# Fitting a nanobody to a HicB family antitoxin

A helical protein surface that mixes charged and nonpolar side chains sets a binder two competing tasks. It must shield the nonpolar groups from water, yet leave each nearby charge either solvated or paired with a polar partner. The surface in this case belongs to a type II toxin-antitoxin system HicB family antitoxin from an Anaerolineae bacterium, and the binder is a nanobody of 121 residues.

Target sequence, possibly a single domain of the protein: MSNAQEFVEGRRISLYKDENGYWIAEVPSLSGCATDGKTREETLERVKEAIELWIEAAHDHNEPIPKTF

Starting nanobody: QVQLVESGGGLVQAGGSLRLSCTASGYDDSISRMAWYRQAPGKERELVAAIGRFGATRYADSVKGRFTISRDNTKNTVSLQMDSLKPEDTAVYYCNARRSDSELGSSEDFWGQGTQVTVSS

The predicted pose of the binder on its target:
Amino acid sequence: MSNAQEFVEGRRISLYKDENGYWIAEVPSLSGCATDGKTREETLERVKEAIELWIEAAHDHNEPIPKTF
Amino acid sequence: QVQLVESGGGLVQAGGSLRLSCTASGYDDSISRMAWYRQAPGKERELVAAIGRFGATRYADSVKGRFTISRDNTKNTVSLQMDSLKPEDTAVYYCNARRSDSELGSSEDFWGQGTQVTVSS
Repeated sequence: MSNAQEFVEGRRISLYKDENGYWIAEVPSLSGCATDGKTREETLERVKEAIELWIEAAHDHNEPIPKTF
Repeated sequence: QVQLVESGGGLVQAGGSLRLSCTASGYDDSISRMAWYRQAPGKERELVAAIGRFGATRYADSVKGRFTISRDNTKNTVSLQMDSLKPEDTAVYYCNARRSDSELGSSEDFWGQGTQVTVSS
């Protein structure tokens, strides 16, 4: 049973495998920021991009970036 | 120099579908992501969907579940499949590419000329 904490771009990531064998990465500090992948490594790369895309969209709309915790 | 060519806009009835395409030339590894924006008359340009080099996506809440952005790296093409279209989706849709240079701390946007999407009720 893994309970390791993962951080990407300084933000906590919830990383786990679903019942179908896909990896899921969720970013609790950023609403709606989540991705999936076939491998753990692919999913971690995708979540980094997901965070970057989320932050870009917030800047485009002059919205504050939520603090990480 | 990145050049973007859009296609696929047009007139469609509410509930219908359209597929926009954007082909990039001059594309290289410095392009961090591609996106679709839209602008309706009297409104600010807004993000519709974005896709990163590795396939991460982001959608505006108003289109989530109805629009799908996808990328074909072999043709340097980014597409937006728009399903269940509503009159409020009427706008000029622009393809956008963003170059980031982390060494210089700067970014640069490239824009297409736009393609009109009109959804009639």

Every structure and every statement about binding here comes from computation, with no experimental measurement behind it. Residues are numbered sequentially along each chain, without an antibody numbering scheme. Each step makes one or two substitutions in the working design, the best sequence up to that point, and is judged against it.

## The CDR2 and CDR3 loops

Step 1 puts proline in place of Ile51 and arginine in place of Phe54, both in the nanobody's CDR2. The starting design has no reliable placement on the target, so neither original residue has known contacts. The binder carrying this pair is predicted to underperform the working design, and its placement is also uncertain. Proline restricts the backbone and arginine exchanges an aromatic ring for a charge, but their effects cannot be separated. Neither is kept.

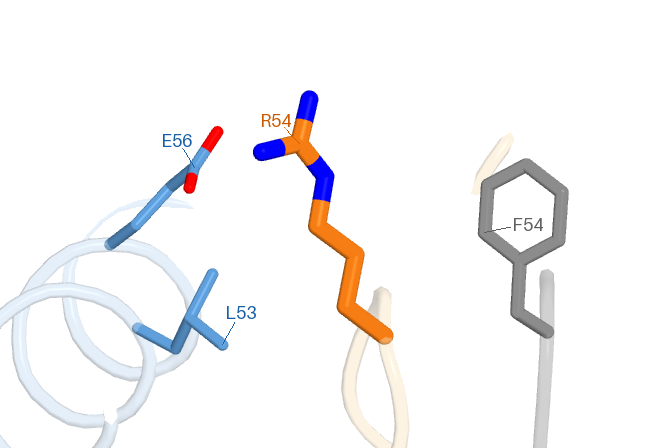
Arginine in place of binder Phe54, with target Leu53 and Glu56 and the old binder laid onto the new pose; in the close-ups the old side chain is gray, the new one orange and target residues blue. In every panel, a dashed line is a polar contact in that particular model; a bond that most other predictions lack is treated as absent in the text.

Step 2 puts tyrosine in place of Arg98, a CDR3 residue with no dependable contacts to assign. The tyrosine variant is a weaker predicted binder than the working design. It finds no settled pose, so contacts cannot explain the result, although losing a positive charge may be unhelpful against a target rich in acidic residues. Arg98 stays.

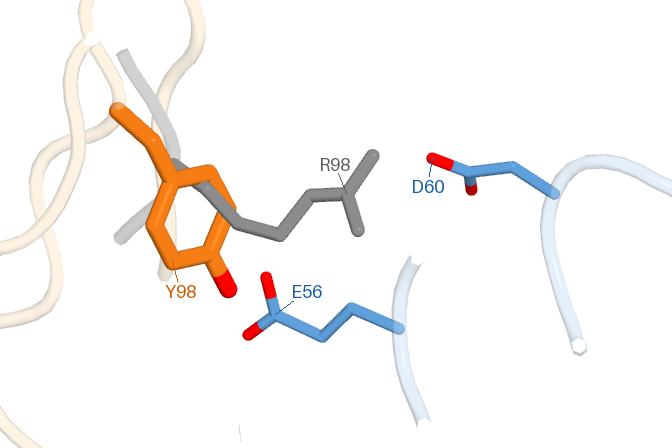
Tyrosine in place of binder Arg98, with target Glu56 and Asp60.

Step 3 tries leucine in place of Gly52 together with lysine in place of Arg58, two CDR2 residues whose partners are likewise undefined. Modelled binding drops, and the complex remains uncertain. Leucine adds bulk where there was no side chain, while lysine keeps the charge in a different shape. Either could be responsible, and both are set aside.

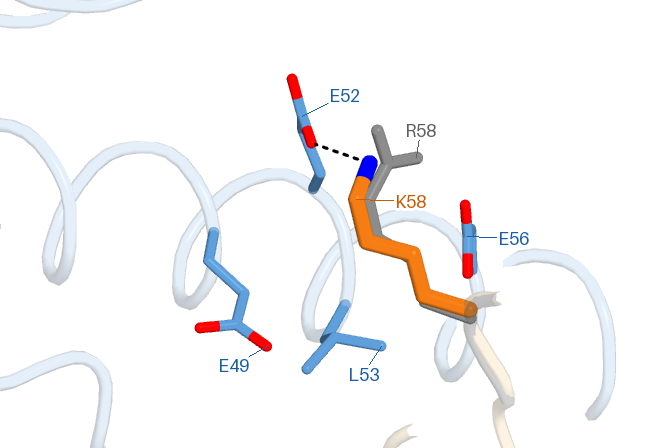
Lysine in place of binder Arg58, with target Glu49, Glu52, Leu53 and Glu56 and the old binder laid onto the new pose.

Step 4 puts threonine in place of Gly55 in CDR2, again without known contacts. This binder is computed to fall short of the working design. A branched side chain limits the turns a loop can make, but with no trustworthy pose that explanation is conjecture. The starting sequence remains the working design.

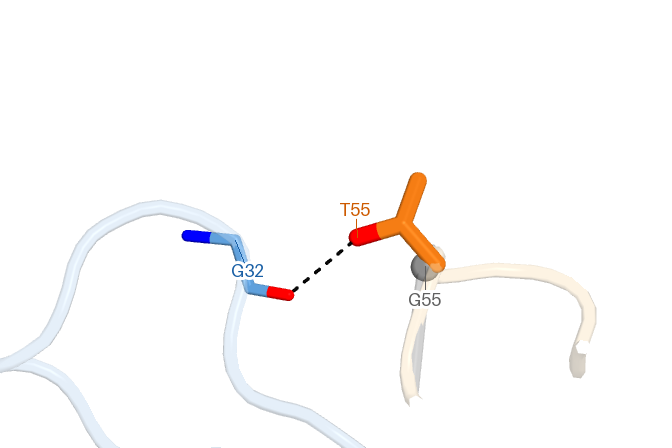
Threonine in place of binder Gly55, with target Gly32 and the old binder laid onto the new pose.

Step 5 introduces tryptophan in place of Phe54 and tryptophan in place of Arg58, neither of which has an established partner. The double variant is a stronger predicted binder and becomes the working design.

A defined pose now appears along a target helix. Binder Trp54 lies against target Glu45, Arg46 and Glu49, and forms a backbone hydrogen bond to Glu49. Further along, binder Trp58 rests on target Leu53, Trp54, Ala57 and His61. A broad indole ring suits that largely nonpolar patch, while the other ring can cover the hydrocarbon stems of charged side chains. The two plausibly fix the loop at separate points, but the gain belongs to the pair.

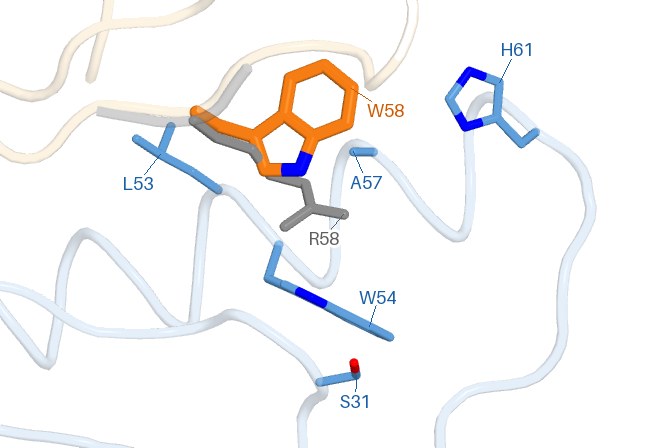
Tryptophan in place of binder Arg58, with target Ser31, Leu53, Trp54, Ala57 and His61.

## Around target Glu49 and Leu53

Step 6 tries glutamine in place of Ser32, a CDR1 residue that only grazes target Glu49. Predicted binding holds about steady. Glutamine makes the same marginal contact, and elsewhere binder Trp58 loses its packing against target Trp54 without a clear overall cost. The longer side chain apparently finds no useful partner, and Ser32 is retained.

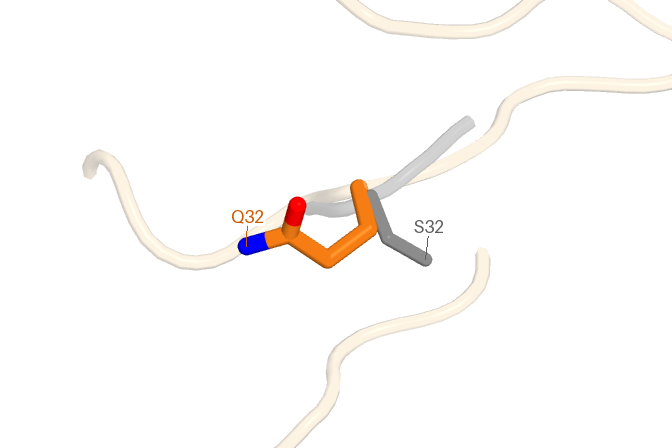
Glutamine in place of binder Ser32, with no target residue near enough to be drawn.

Step 7 puts phenylalanine in place of Ala56 in CDR2. The alanine sits against target Glu49 and Ala50 and makes a backbone hydrogen bond to Glu49. With phenylalanine, the binder is predicted to underperform the working design, and the pose is no longer reliable. A methyl group probably fills the available space, so that a ring would push the loop away from the helix and disturb the hydrogen bond. Ala56 stays.

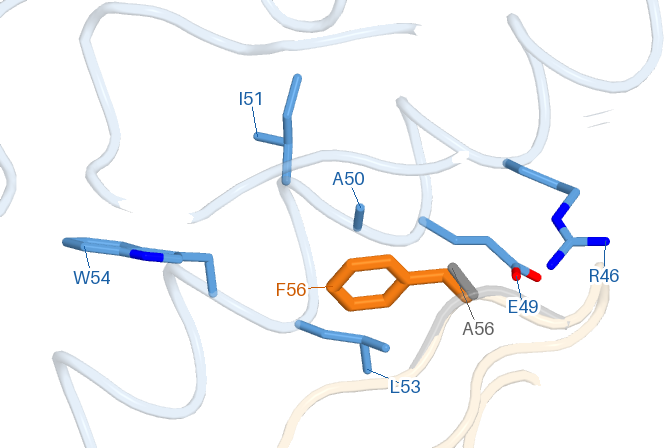
Phenylalanine in place of binder Ala56, with the variant laid onto the earlier design's pose and target Arg46, Glu49, Ala50, Ile51, Leu53 and Trp54 drawn.

Step 8 puts leucine in place of the binder's Ala50, which lies at the start of CDR2 and touches target Leu53. The leucine variant is a stronger binder in the model and is carried forward. It keeps the contact with Leu53 and extends to target Glu56. The likely benefit is that leucine fills space the alanine left open, covering more of a nonpolar side chain and perhaps the glutamate's stem. Thus two alanines in one loop respond differently to enlargement, probably because they have different amounts of room.

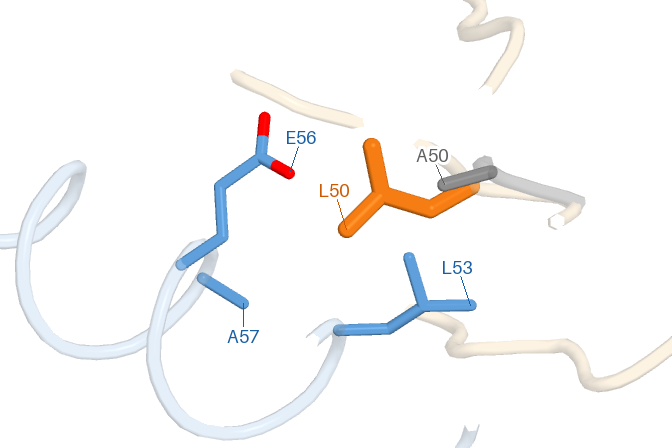
Leucine in place of binder Ala50, with target Leu53, Glu56 and Ala57.

Step 9 tries leucine in place of the binder's Trp54. In the current working design this tryptophan leans on target Glu45 and Glu49, with backbone hydrogen bonds to Arg46 and Glu49. Computed binding rises, and leucine joins the working design. The packing partners and hydrogen bonds are unchanged, so the contacts do not explain the gain. A smaller nonpolar group may simply fit more easily among the charged side chains. Although tryptophan was part of the pair that established the pose, the pose does not need it here.

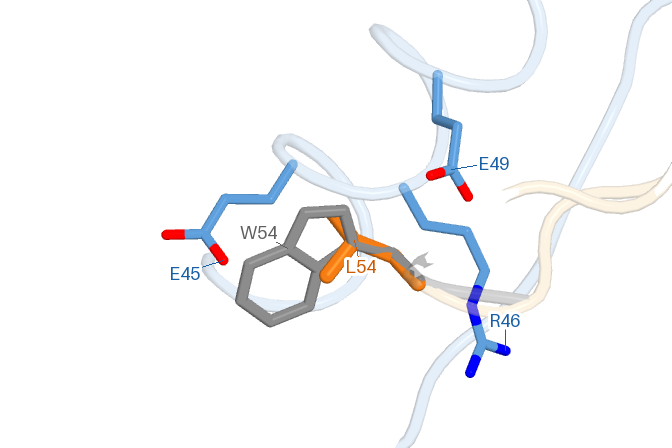
Leucine in place of binder Trp54, with target Glu45, Arg46 and Glu49.

## The nonpolar patch and its margins

Step 10 combines leucine in place of Ile51 with threonine in place of Ser106. The binder's Ile51 only brushes target Leu53, and Ser106 in CDR3 has no lasting contact with the target. The binder carrying both is predicted to match the working design. Leu51 remains marginal and Thr106 remains unengaged, as might be expected of conservative exchanges outside the main packing. Neither is adopted.

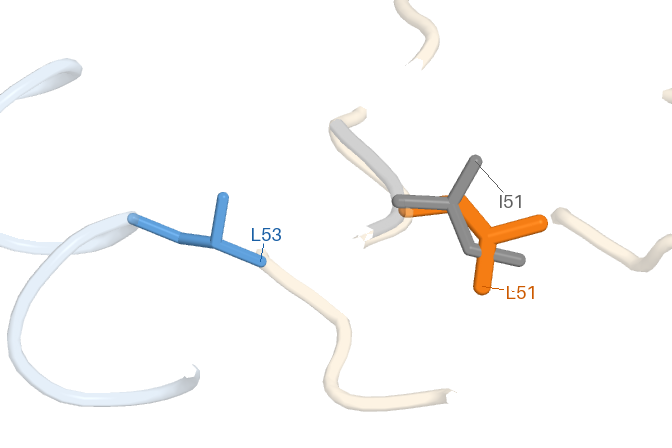
Leucine in place of binder Ile51, with target Leu53.

Step 11 puts alanine in place of Leu50 and asparagine in place of Trp58. Binder Leu50 covers target Leu53 and Glu56, while Trp58 at this stage covers target Trp54, Ala57 and His61. This variant is predicted to be a far weaker binder than the working design.

Binder Ala50 now hardly reaches target Leu53, and Asn58 only skims target Leu53, Trp54 and Ala57. The effects spread to neighbours: binder Arg33 stops packing against target Glu56, and binder Leu47 against target Asp60. That aspartate gains a hydrogen bond from binder Tyr37 and a salt bridge from binder Arg98, but these evidently do not compensate for the lost packing. Step 8 suggests that removing the leucine accounts for some of the loss, while the asparagine is not tested alone. Leu50 and Trp58 both stay.

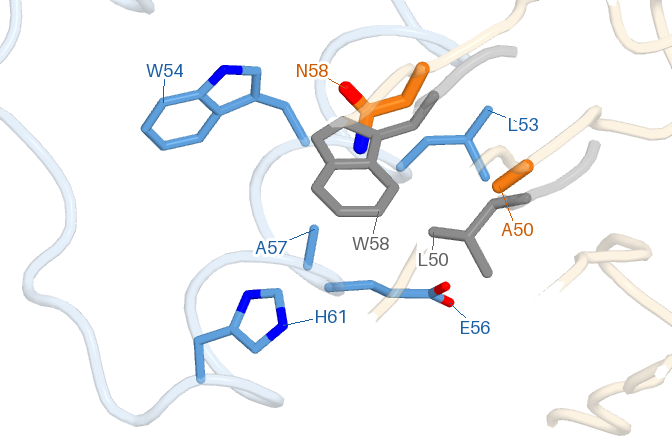
Asparagine in place of binder Trp58 and alanine in place of binder Leu50, with target Leu53, Trp54, Glu56, Ala57 and His61.

Step 12 tries glutamate in place of Ser100, a CDR3 residue that makes no consistent contact with the target. Modelled binding is essentially unchanged. The glutamate also stays clear of the target, which probably explains why an extra negative charge is tolerated despite the acidic helix. The serine is kept.

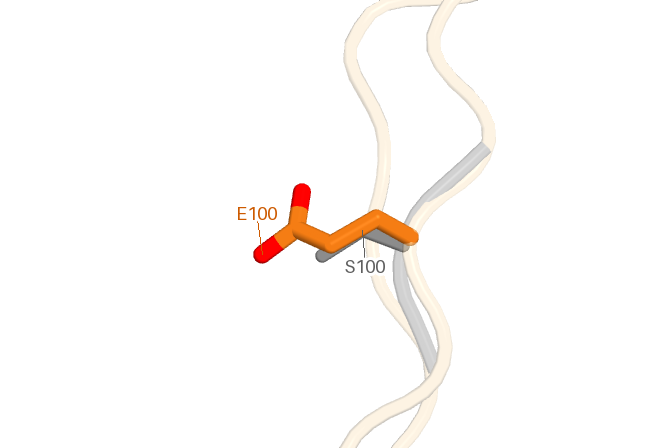
Glutamate in place of binder Ser100, with no target residue within drawing range.

Step 13 puts leucine in place of Ile51 on its own, at the binder position that lightly touches target Leu53. This binder is computed to perform about as well as the working design. The contact remains faint, and the agreement with step 10 suggests that it matters little where this side chain branches. Ile51 remains.

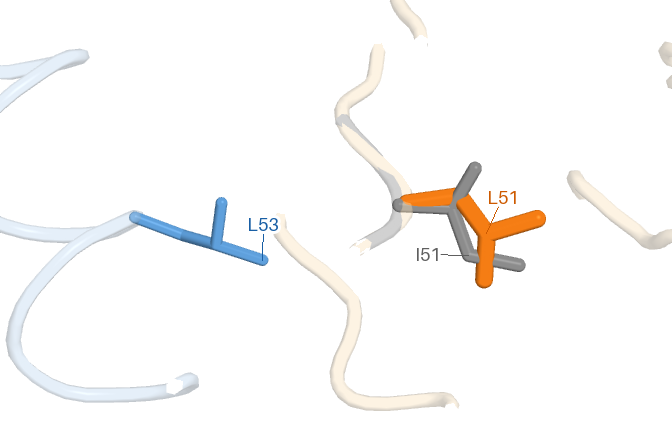
Leucine in place of binder Ile51 as a single substitution, with target Leu53.

## The glycines of CDR2

Step 14 pairs leucine in place of Gly55 with threonine in place of Ser106. Binder Gly55 forms a backbone hydrogen bond to target Glu49, while Ser106 has no stable partner on the target. The variant shows no appreciable difference in predicted binding. Leu55 keeps the hydrogen bond but adds no packing, and Thr106 still makes no regular contact. A bond made by the main chain can survive a change of side chain if the loop keeps its shape. The working design is unchanged.

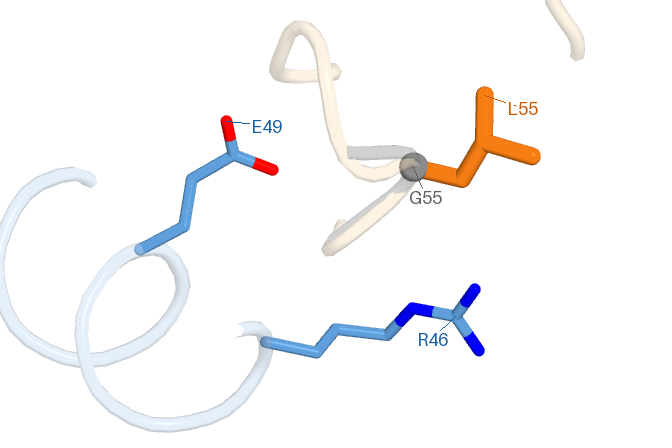
Leucine in place of binder Gly55, with target Arg46 and Glu49.

Step 15 tries arginine in place of the binder's Gly52, which makes only slight contact with target Glu49 and Leu53. Predicted binding drops sharply, and the model can no longer place the binder with confidence. Arginine might seem a natural partner for a nearby glutamate, but a salt bridge needs room to form. The glycine probably allows a close approach to the helix that a long side chain would block, and it is retained.

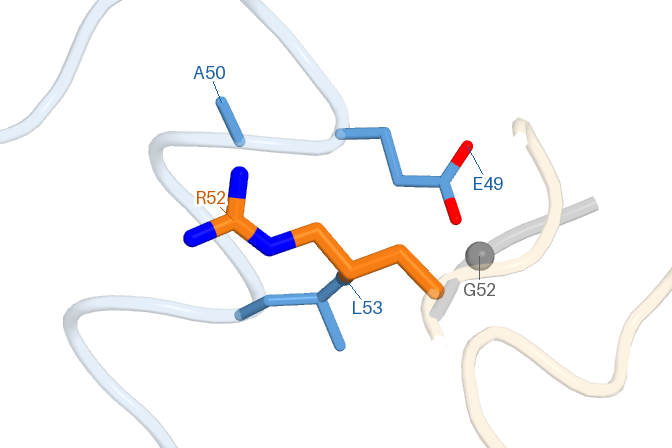
Arginine in place of binder Gly52, with target Glu49, Ala50 and Leu53.

Step 16 puts alanine in place of Gly55, the binder residue hydrogen bonded through its backbone to target Glu49. The binder carrying alanine is predicted to match the working design, and the hydrogen bond persists. Together with step 14, this suggests that glycine is not essential here. The poorer result with threonine in step 4 may reflect its branching next to the backbone, or the different design in which it was tried. With nothing gained, Gly55 stays.

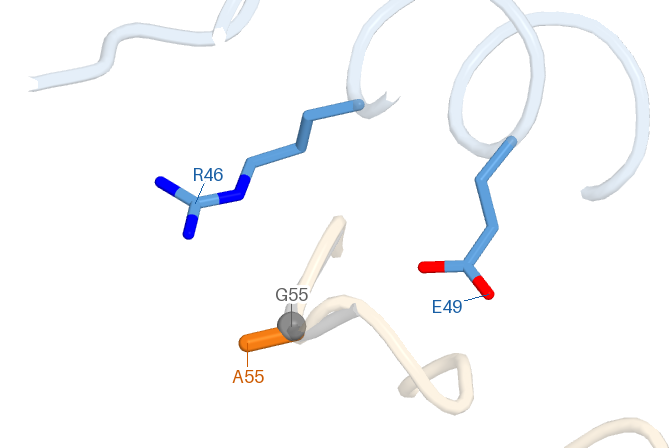
Alanine in place of binder Gly55, with target Arg46 and Glu49.

Step 17 puts methionine in place of the binder's Gly52, in its glancing contact with target Glu49 and Leu53. The methionine variant is a much weaker predicted binder, has no dependable pose and is discarded. Since a flexible, uncharged side chain fares as poorly as arginine, the likely cause is bulk, or the loss of a backbone shape that glycine permits. The result with leucine in step 3 is consistent with this, though a second substitution accompanied it. A residue can make little contact and still matter for the space it leaves.

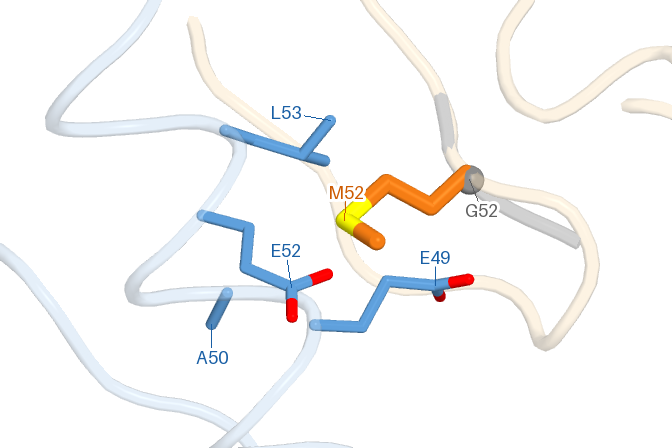
Methionine in place of binder Gly52, with the variant laid onto the earlier design's pose and target Glu49, Ala50, Glu52 and Leu53 drawn.

## The assembled interface

The best design overall is the one reached at step 9, with leucine in place of Ala50, leucine in place of Phe54 and tryptophan in place of Arg58. It is predicted to bind far better than the starting nanobody, although confidence in the modelled interface is only moderate.

Final nanobody: QVQLVESGGGLVQAGGSLRLSCTASGYDDSISRMAWYRQAPGKERELVALIGRLGATWYADSVKGRFTISRDNTKNTVSLQMDSLKPEDTAVYYCNARRSDSELGSSEDFWGQGTQVTVSS

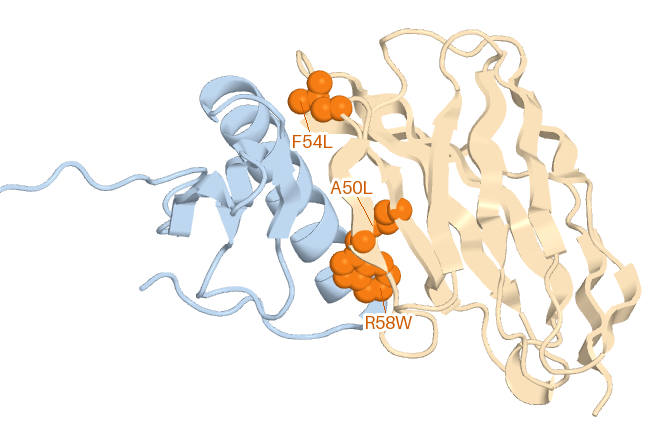
The whole final complex, with the target pale blue, the binder pale orange and the side chains that differ from the start as orange spheres.

The predictions favor a binder that lays CDR2 along the target's helical face from Glu45 to His61. At one end, target Glu49 gathers backbone hydrogen bonds from binder Arg53, Leu54, Gly55 and Ala56, and Leu54 also bonds to target Arg46. Here the model prefers leucine to tryptophan at binder position 54, a small side chain at 56 and glycine at 52.

Further along, the predictions favor substantial nonpolar cover. Binder Leu50 lies over target Leu53 and Glu56, the ring of binder Trp58 over target Trp54, Ala57 and His61, and framework Leu47 against target Ala57 and Asp60. Positive charge complements this packing: binder Arg33 and Arg98 form salt bridges with target Glu56, and Arg33 also lies against target Leu53.

The substitutions tried at binder positions 32, 51, 100 and 106 offer no predicted gain, nor do those at 55. What the predictions argue against most is bulk at binder positions 52 and 56, where the loop appears to run close to the helix, and shrinking the side chains at 50 and 58 together, even when new polar contacts form elsewhere.